Design review of a minibinder against long neurotoxin homolog Pa ID

The starting design is an 84-residue minibinder that lays two helices against long neurotoxin homolog Pa ID from Pseudechis australis. Every structure and binding verdict here comes from computation, not experiment.

Target sequence: LTCYKGRDRSSETCRSEQELCCTKTWCDQWCQDRGPRLEMGCTATCPRRMPGLDFTCCTTDNCNPVPT

Starting design: GPGPPSGIPTVANVEYYLEILYSILERLSVKDISEAQYKRIEKLHNSFNALIAKVDAAGGRLDDQETANRFDDVLRELEDILNQ

Modelled complex:
């Protein structure tokens, strides 16, 4: 599996236990002016949503970020 | 970047508290959290947002020690959940 990593289209091959691509979305102090911040990566399990912190996962090569 | 500031904070100090908040929340997102713990996290996050709104109403400056202490208290309680 390959996923985009960080904040751009730089892709990486995930480790074998990492079967998902992930998008992490949150608001910092500029969220109102610039929109929420977004980071991408590989993950083994999809993290649980927390207040103010969202995760969306997908299963195909370079499928992140998932559109909202 | 540099360690935590020691004086009356600026906009950079608010950014420091936000970074800590989201670091803790990310660590909680991969932990086995009970329903009661999740509801406590939600209340603490709401309290954090109220403090941000107070700083925004003051012109974006965190310039009193009482407000800084309240940020620290919220973050400490979140850290306590992380260590349970």
């Amino acid at each position: 599996l390959t996923c985009y990593k960080g904040r751009d289209r730089s892709s990486e091959t995930c480790r074998s236990e990492q079967e998902l691509c992930c998008t992490k979305t949150w608001c910092d102090q500029w969220c109102q002016d610039r929109g929420p911040r977004l980071e991408m990566g590989c993950t083994a399990t999809c993290p649980r949503r927390m207040p103010g912190l969202d995760f969306t996962c997908c299963t195909t090569d370079n499928c992140n970020p998932v559109p909202t | 970047g540099p360690g935590p500031p020691s004086g009356i904070p600026t906009v950079a100090n608010v950014e420091y508290y936000l970074e800590i908040l989201y670091s803790i929340l990310e660590r909680l997102s991969v932990k086995d959290i009970s329903e009661a713990q999740y509801k406590r996290i939600e209340k603490l996050h709401n309290s954090f947002n109220a403090l941000i709104a107070k700083v925004d109403a003051a012109g974006g400056r965190l310039d009193d020690q009482e407000t800084a202490n309240r940020f620290d208290d919220v973050l400490r309680e979140l850290e306590d959940i992380l260590n349970q």

Target residues are marked "toxin" throughout, and all others belong to the binder. Along the first helix, Leu18 meets toxin Gln29, Tyr22 lies against toxin Trp26, and Glu26 forms a salt bridge with toxin Lys24. Ser29 makes a backbone hydrogen bond with toxin Arg48. From the second helix, Tyr38, Ile41, Glu42 and His45 gather around toxin Pro51.

Trial 1. Swap in valine in place of Pro9 and the design is predicted to bind much like the start. Neither side chain holds a lasting contact with the toxin from this loop position. Salt bridges appear along the first helix without a clear benefit, and Pro9 stays.

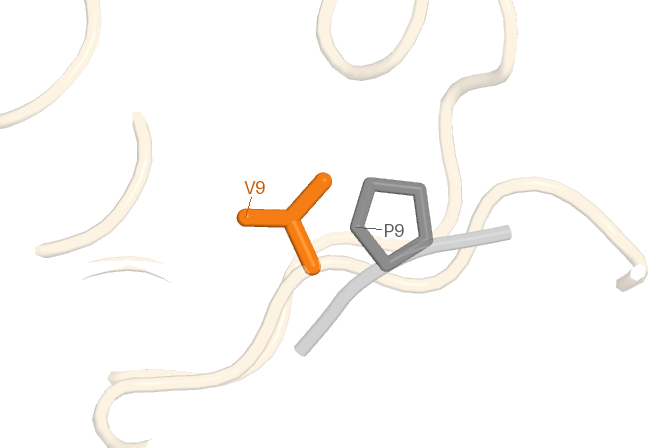
Valine (orange) in place of Pro9 (gray), with no toxin residue, otherwise blue, near enough to draw. Throughout, dashed lines are the polar contacts of just the one model drawn; some don't hold up in repeat predictions, and the text doesn't count them.

Trial 2. The variant assessed here has leucine in place of His45, and its predicted binding is far weaker than that of the running best. Histidine rests against toxin Pro51 from the second helix, whereas the leucine variant cannot be placed reliably. A flat ring may suit the proline better than a branched side chain does. His45 stays.

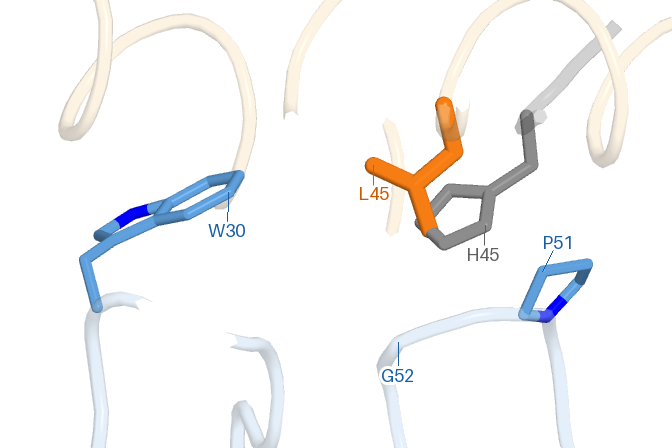
Leucine in place of His45, with toxin Trp30, Pro51 and Gly52.

Trial 3. Valine in place of Ile41 is predicted to be neutral for binding. Although one carbon smaller, valine still reaches toxin Met50 and Pro51 from the second helix, which suggests that this nonpolar contact has some slack. The change is not kept.

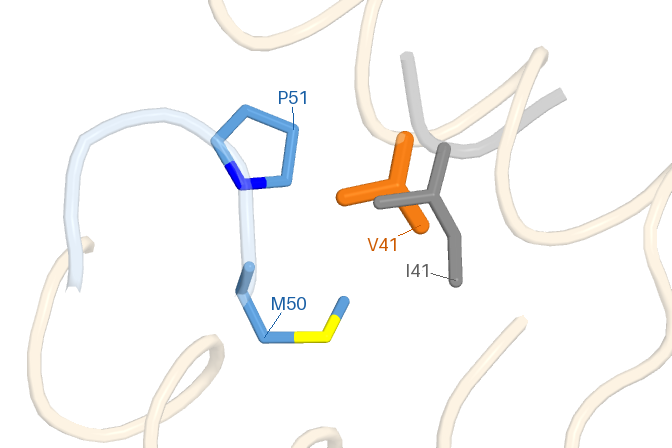
Valine in place of Ile41, with toxin Met50 and Pro51.

Trial 4. Given threonine in place of Glu15 and glutamine in place of Glu26, the binder is expected to bind about as strongly as before. Both positions lie on the first helix. Thr15 settles against toxin Gln29, which glutamate only grazes, while Gln26 replaces the salt bridge to toxin Lys24 with a hydrogen bond. A neutral partner may satisfy that lysine, or the changes may offset each other. Neither is kept.

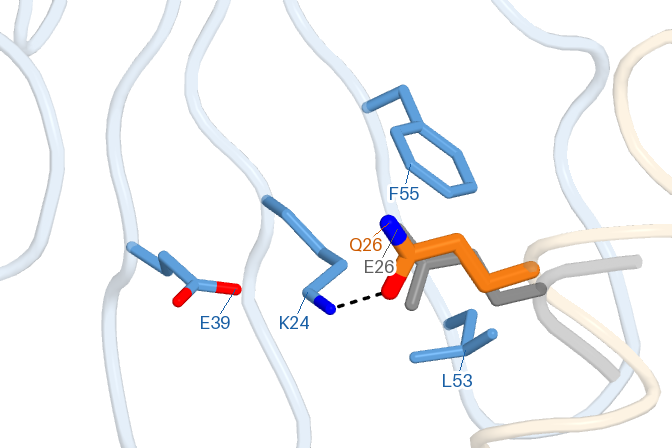
Glutamine in place of Glu26, with toxin Lys24, Glu39, Leu53 and Phe55.

Trial 5. With isoleucine in place of Val11 and histidine in place of Tyr22, the modelled binder appears to bind more tightly. Val11, early in the first helix, only brushes toxin Gln29, and Ile11 has no lasting contact. Tyr22 lies against toxin Trp26 and Cys27 and hydrogen-bonds to the latter's backbone. His22 keeps the tryptophan contact but hydrogen-bonds to toxin Lys24, as an uncharged histidine ring is well suited to do. Position 22 is the likelier source of the gain, though the pairing leaves that open. Both changes enter the running best.

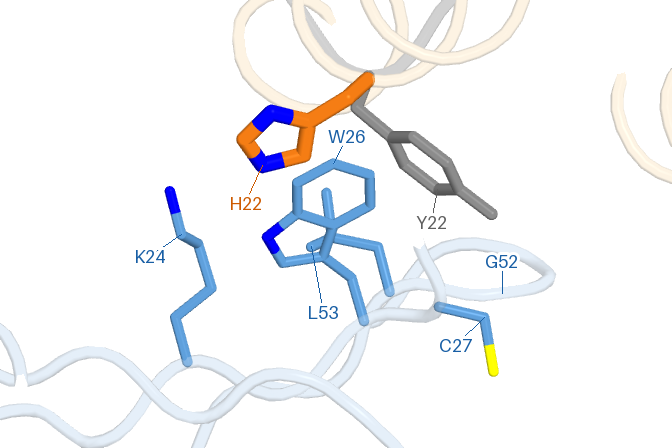
Histidine in place of Tyr22, with toxin Lys24, Trp26, Cys27, Gly52 and Leu53.

Trial 6. Swap in tyrosine in place of His22 and valine in place of Ile41, and predicted binding ends up weaker. Tyrosine regains its bond to the backbone of toxin Cys27 but gives up the one to toxin Lys24, and loop residue Ile33 loses its backbone bond to toxin Arg48. Val41 keeps the contacts of isoleucine and is neutral alone in trial 3, so suspicion falls on the tyrosine. Both changes are dropped.

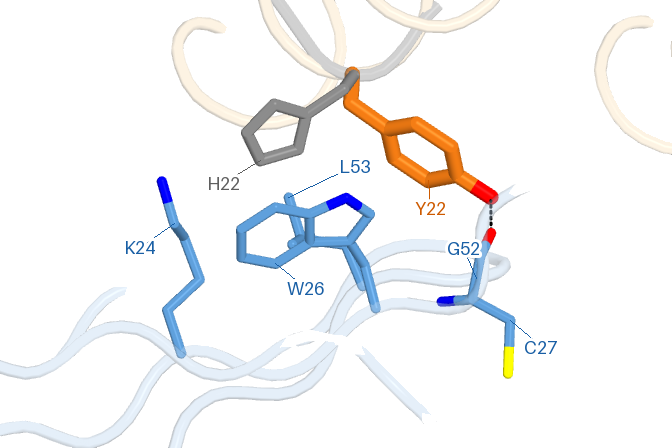
Tyrosine in place of His22, with toxin Lys24, Trp26, Cys27, Gly52 and Leu53.

Trial 7. Glutamate in place of Arg40 is neutral for computed binding. This second-helix position does not engage the toxin with either charge, which probably explains the tolerance. Contacts around toxin Arg48 and Met50 shift among neighboring binder residues, and Arg40 stays.

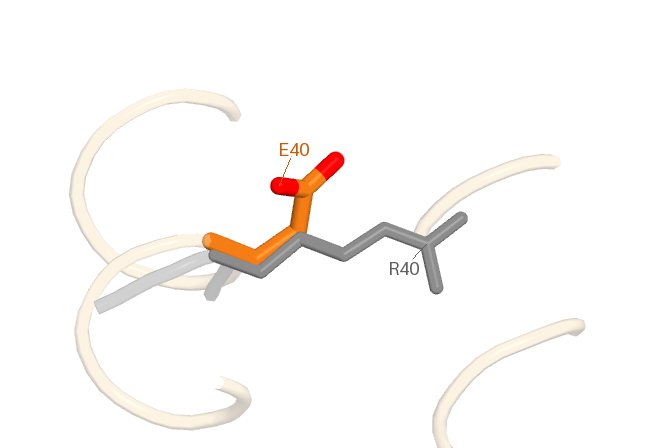
Glutamate in place of Arg40, with no toxin residue near enough to draw.

Trial 8. Here the variant has alanine in place of Ser29, and its predicted binding is on par with the running best. The bond from this end of the first helix to toxin Arg48 runs between backbones and survives the loss of the hydroxyl. Alanine still touches toxin Phe55 and also meets toxin Met50, so either small side chain seems to fit. Ser29 stays.

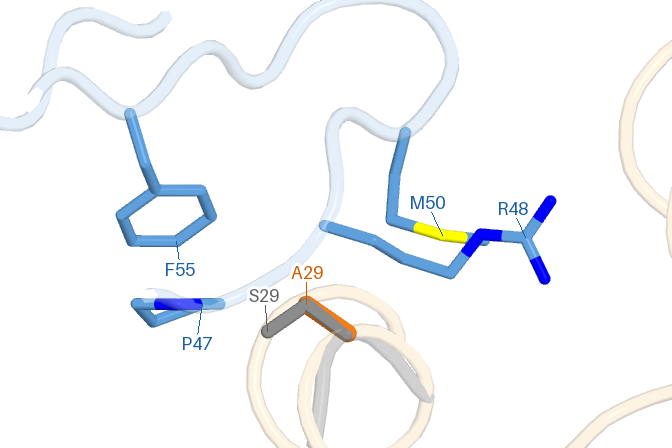
Alanine in place of Ser29, with toxin Pro47, Arg48, Met50 and Phe55.

Trial 9. If the binder takes tyrosine in place of His22 and aspartate in place of Glu26, the prediction is that it probably binds less strongly. The shorter acid preserves the salt bridge with toxin Lys24. Tyrosine touches toxin Trp26, Gly52 and Leu53 but again lacks histidine's hydrogen bond to the lysine. That agrees with trial 6, although a cost from aspartate cannot be excluded. Neither change is kept.

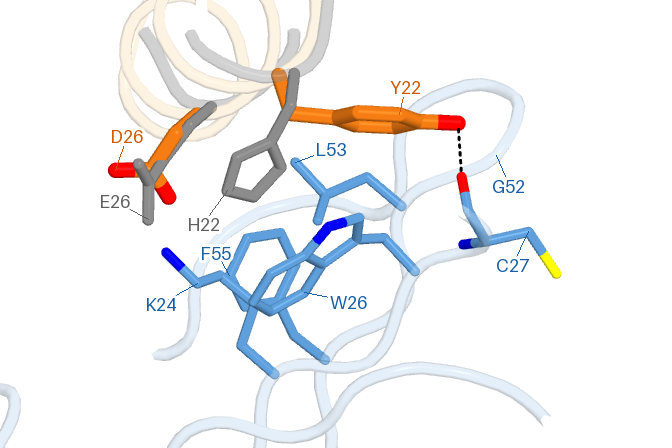
Tyrosine in place of His22 and aspartate in place of Glu26, with toxin Lys24, Trp26, Cys27, Gly52, Leu53 and Phe55.

Trial 10. With phenylalanine in place of His45 and glutamate in place of Asp56, the modelled binder appears to bind slightly more tightly. Phe45 keeps the contact with toxin Pro51 and extends to toxin Trp26 and Gly52. Set beside the leucine result, this suggests a preference for an aromatic ring over nonpolar bulk alone. Farther along the second helix, Asp56 only skims toxin Gln32, whereas the longer Glu56 lies against toxin Trp30 and hydrogen-bonds to it. Ile11, Val14 and Glu15 also close around that tryptophan, as Glu15 and Leu18 leave toxin Gln29. Either change could supply the gain, and both are carried forward.

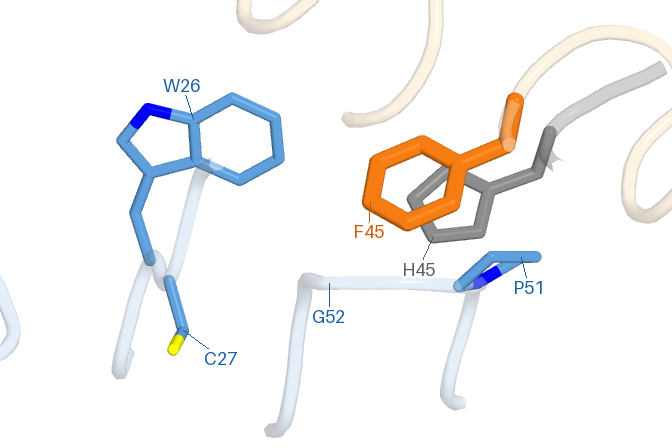
Phenylalanine in place of His45, with toxin Trp26, Cys27, Pro51 and Gly52.

Trial 11. Valine in place of Ile41, made on the updated running best, is predicted to be neutral. Valine now loses touch with toxin Met50 but holds toxin Pro51, so the methionine contact from this position seems dispensable. Ile41 stays.

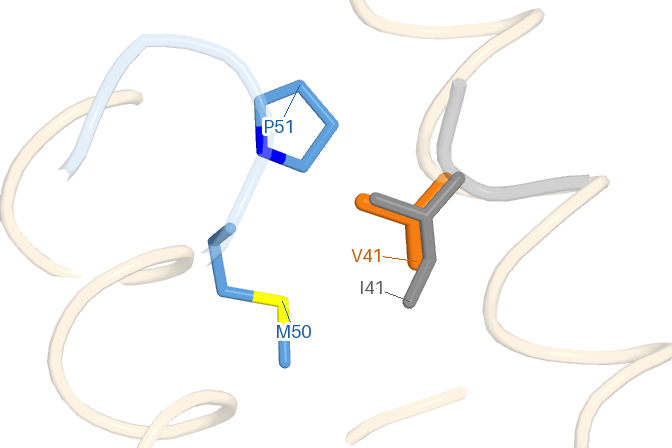
Valine in place of Ile41, beside toxin Met50 and Pro51.

Trial 12. Given tryptophan in place of Ser29 and histidine in place of Asn49, the binder is expected to bind far less strongly. In the running best, Ser29 sits close against toxin Arg48 and Phe55, and Asn49 on the second helix touches toxin Gln29. The variant has no dependable placement, so its contacts cannot be read. Tryptophan plausibly overfills a space that accepts serine or alanine, but His49 may also contribute. Both are dropped.

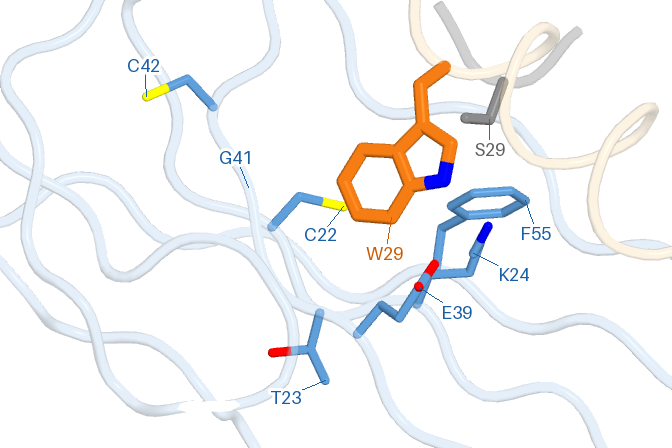
Tryptophan in place of Ser29, with the earlier binder overlaid on the new pose, near toxin Cys22, Thr23, Lys24, Glu39, Gly41, Cys42 and Phe55.

Trial 13. Swap in serine in place of Ala53 and predicted binding ends up slightly stronger. Alanine, on the second helix, scarcely reaches toxin Gln29, while serine hydrogen-bonds to it. The hydroxyl likely helps by offering a polar partner with little added bulk. Leu25 also picks up toxin Met50, and Ser53 joins the running best.

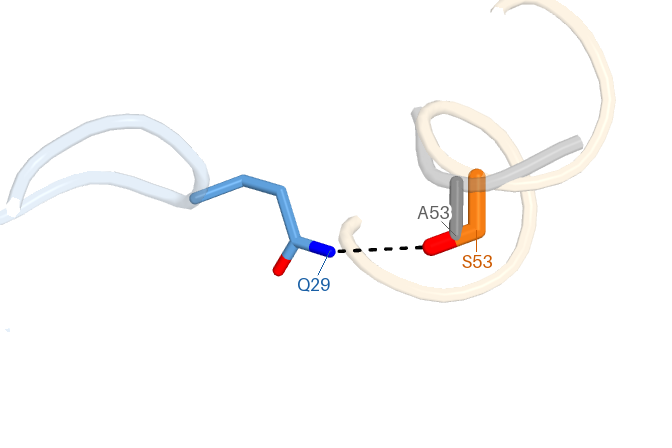
Serine in place of Ala53, with toxin Gln29.

Trial 14. This variant has lysine in place of His22 and aspartate in place of Glu56, and its computed binding is weaker than that of the running best. His22 at this stage hydrogen-bonds to toxin Lys24 and Arg37. Lysine still touches toxin Trp26 but brings a positive charge close to those basic residues. Asp56 keeps the hydrogen bond to toxin Trp30 without lying against it. Repulsion and looser packing are both plausible causes, and neither change is kept.

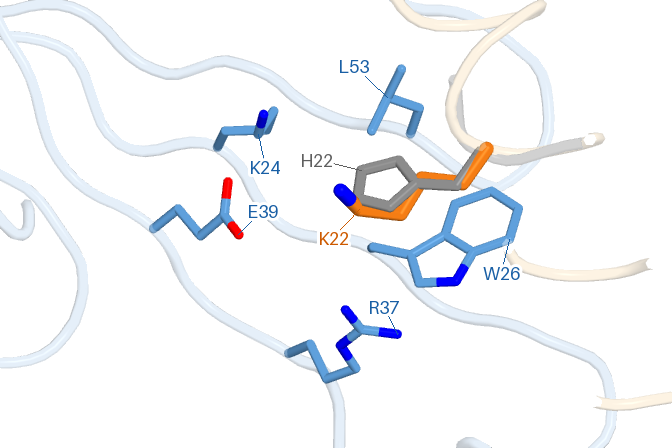
Lysine in place of His22, with toxin Lys24, Trp26, Arg37, Glu39 and Leu53.

Trial 15. With phenylalanine in place of Glu15 and isoleucine in place of Glu42, the modelled binder appears to bind about as tightly. Phe15 stays against toxin Trp30 and trades the salt bridge with toxin Arg34 for a packing contact, perhaps an even exchange. Ile42 only grazes toxin Pro51, which glutamate contacts more fully. The running best is unchanged.

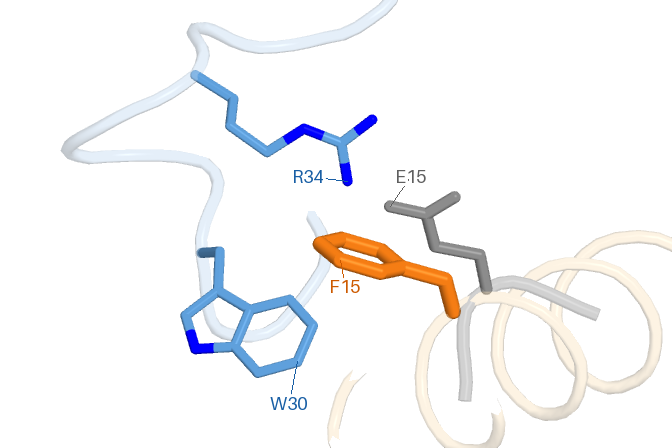
Phenylalanine in place of Glu15, with toxin Trp30 and Arg34.

Trial 16. Aspartate in place of Glu56 is predicted to be highly unfavorable for binding. The charge and the hydrogen bond to toxin Trp30 remain, but the shorter side chain no longer rests against that residue. Ile11 also loses the tryptophan, and Glu19 and His22 lose their bonds to toxin Arg37. Glutamate's extra methylene therefore seems to help seat the first helix as well. This change could account for the loss in trial 14 by itself, leaving the cost of Lys22 uncertain, and the contacts do not explain why that pair fares less badly. Glu56 stays.

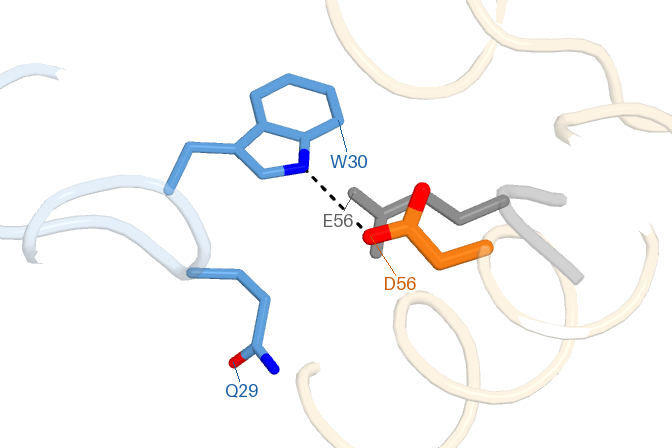
Aspartate in place of Glu56, with toxin Gln29 and Trp30.

The best design overall is the one from trial 13, carrying Ile11, His22, Phe45, Ser53 and Glu56. Its predicted binding is far stronger than that of the start, with moderate confidence in the modelled interface.

Final design: GPGPPSGIPTIANVEYYLEILHSILERLSVKDISEAQYKRIEKLFNSFNALISKVEAAGGRLDDQETANRFDDVLRELEDILNQ

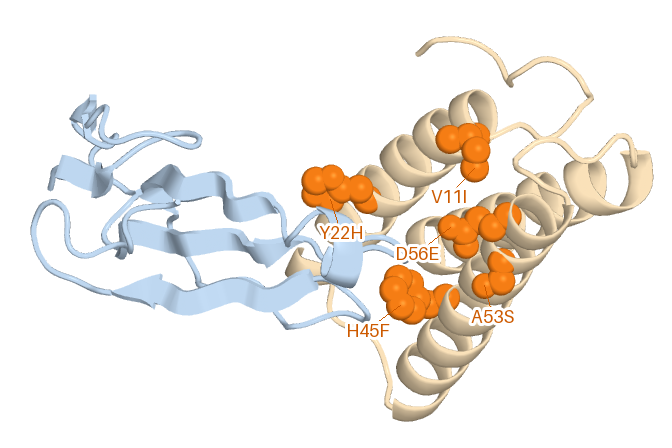
The final complex, with the toxin pale blue, the binder pale orange and the side chains that differ from the start as orange spheres.

Against this target, the predictions favor a binder that covers toxin Trp26 and Trp30 and offers polar partners to the residues nearby. At position 22 they lean toward histidine, which touches toxin Trp26 while bonding to toxin Lys24 and Arg37, with the acids Glu26 and Glu19 alongside. They favor an aromatic ring at 45 against toxin Pro51 and, modestly, serine at 53 for toxin Gln29. At 56 they strongly favor glutamate over aspartate, with Ile11, Val14 and Leu18 helping to enclose toxin Trp30.

Position 29 appears to suit a small side chain that lets the backbone meet toxin Arg48. Position 41 accepts isoleucine or valine, and positions 9, 15, 40 and 42 tolerate the changes tried. The predictions argue most directly against leucine at 45 and aspartate at 56. Tyrosine or lysine at 22, tryptophan at 29 and histidine at 49 also warrant caution, though that evidence comes only from paired changes.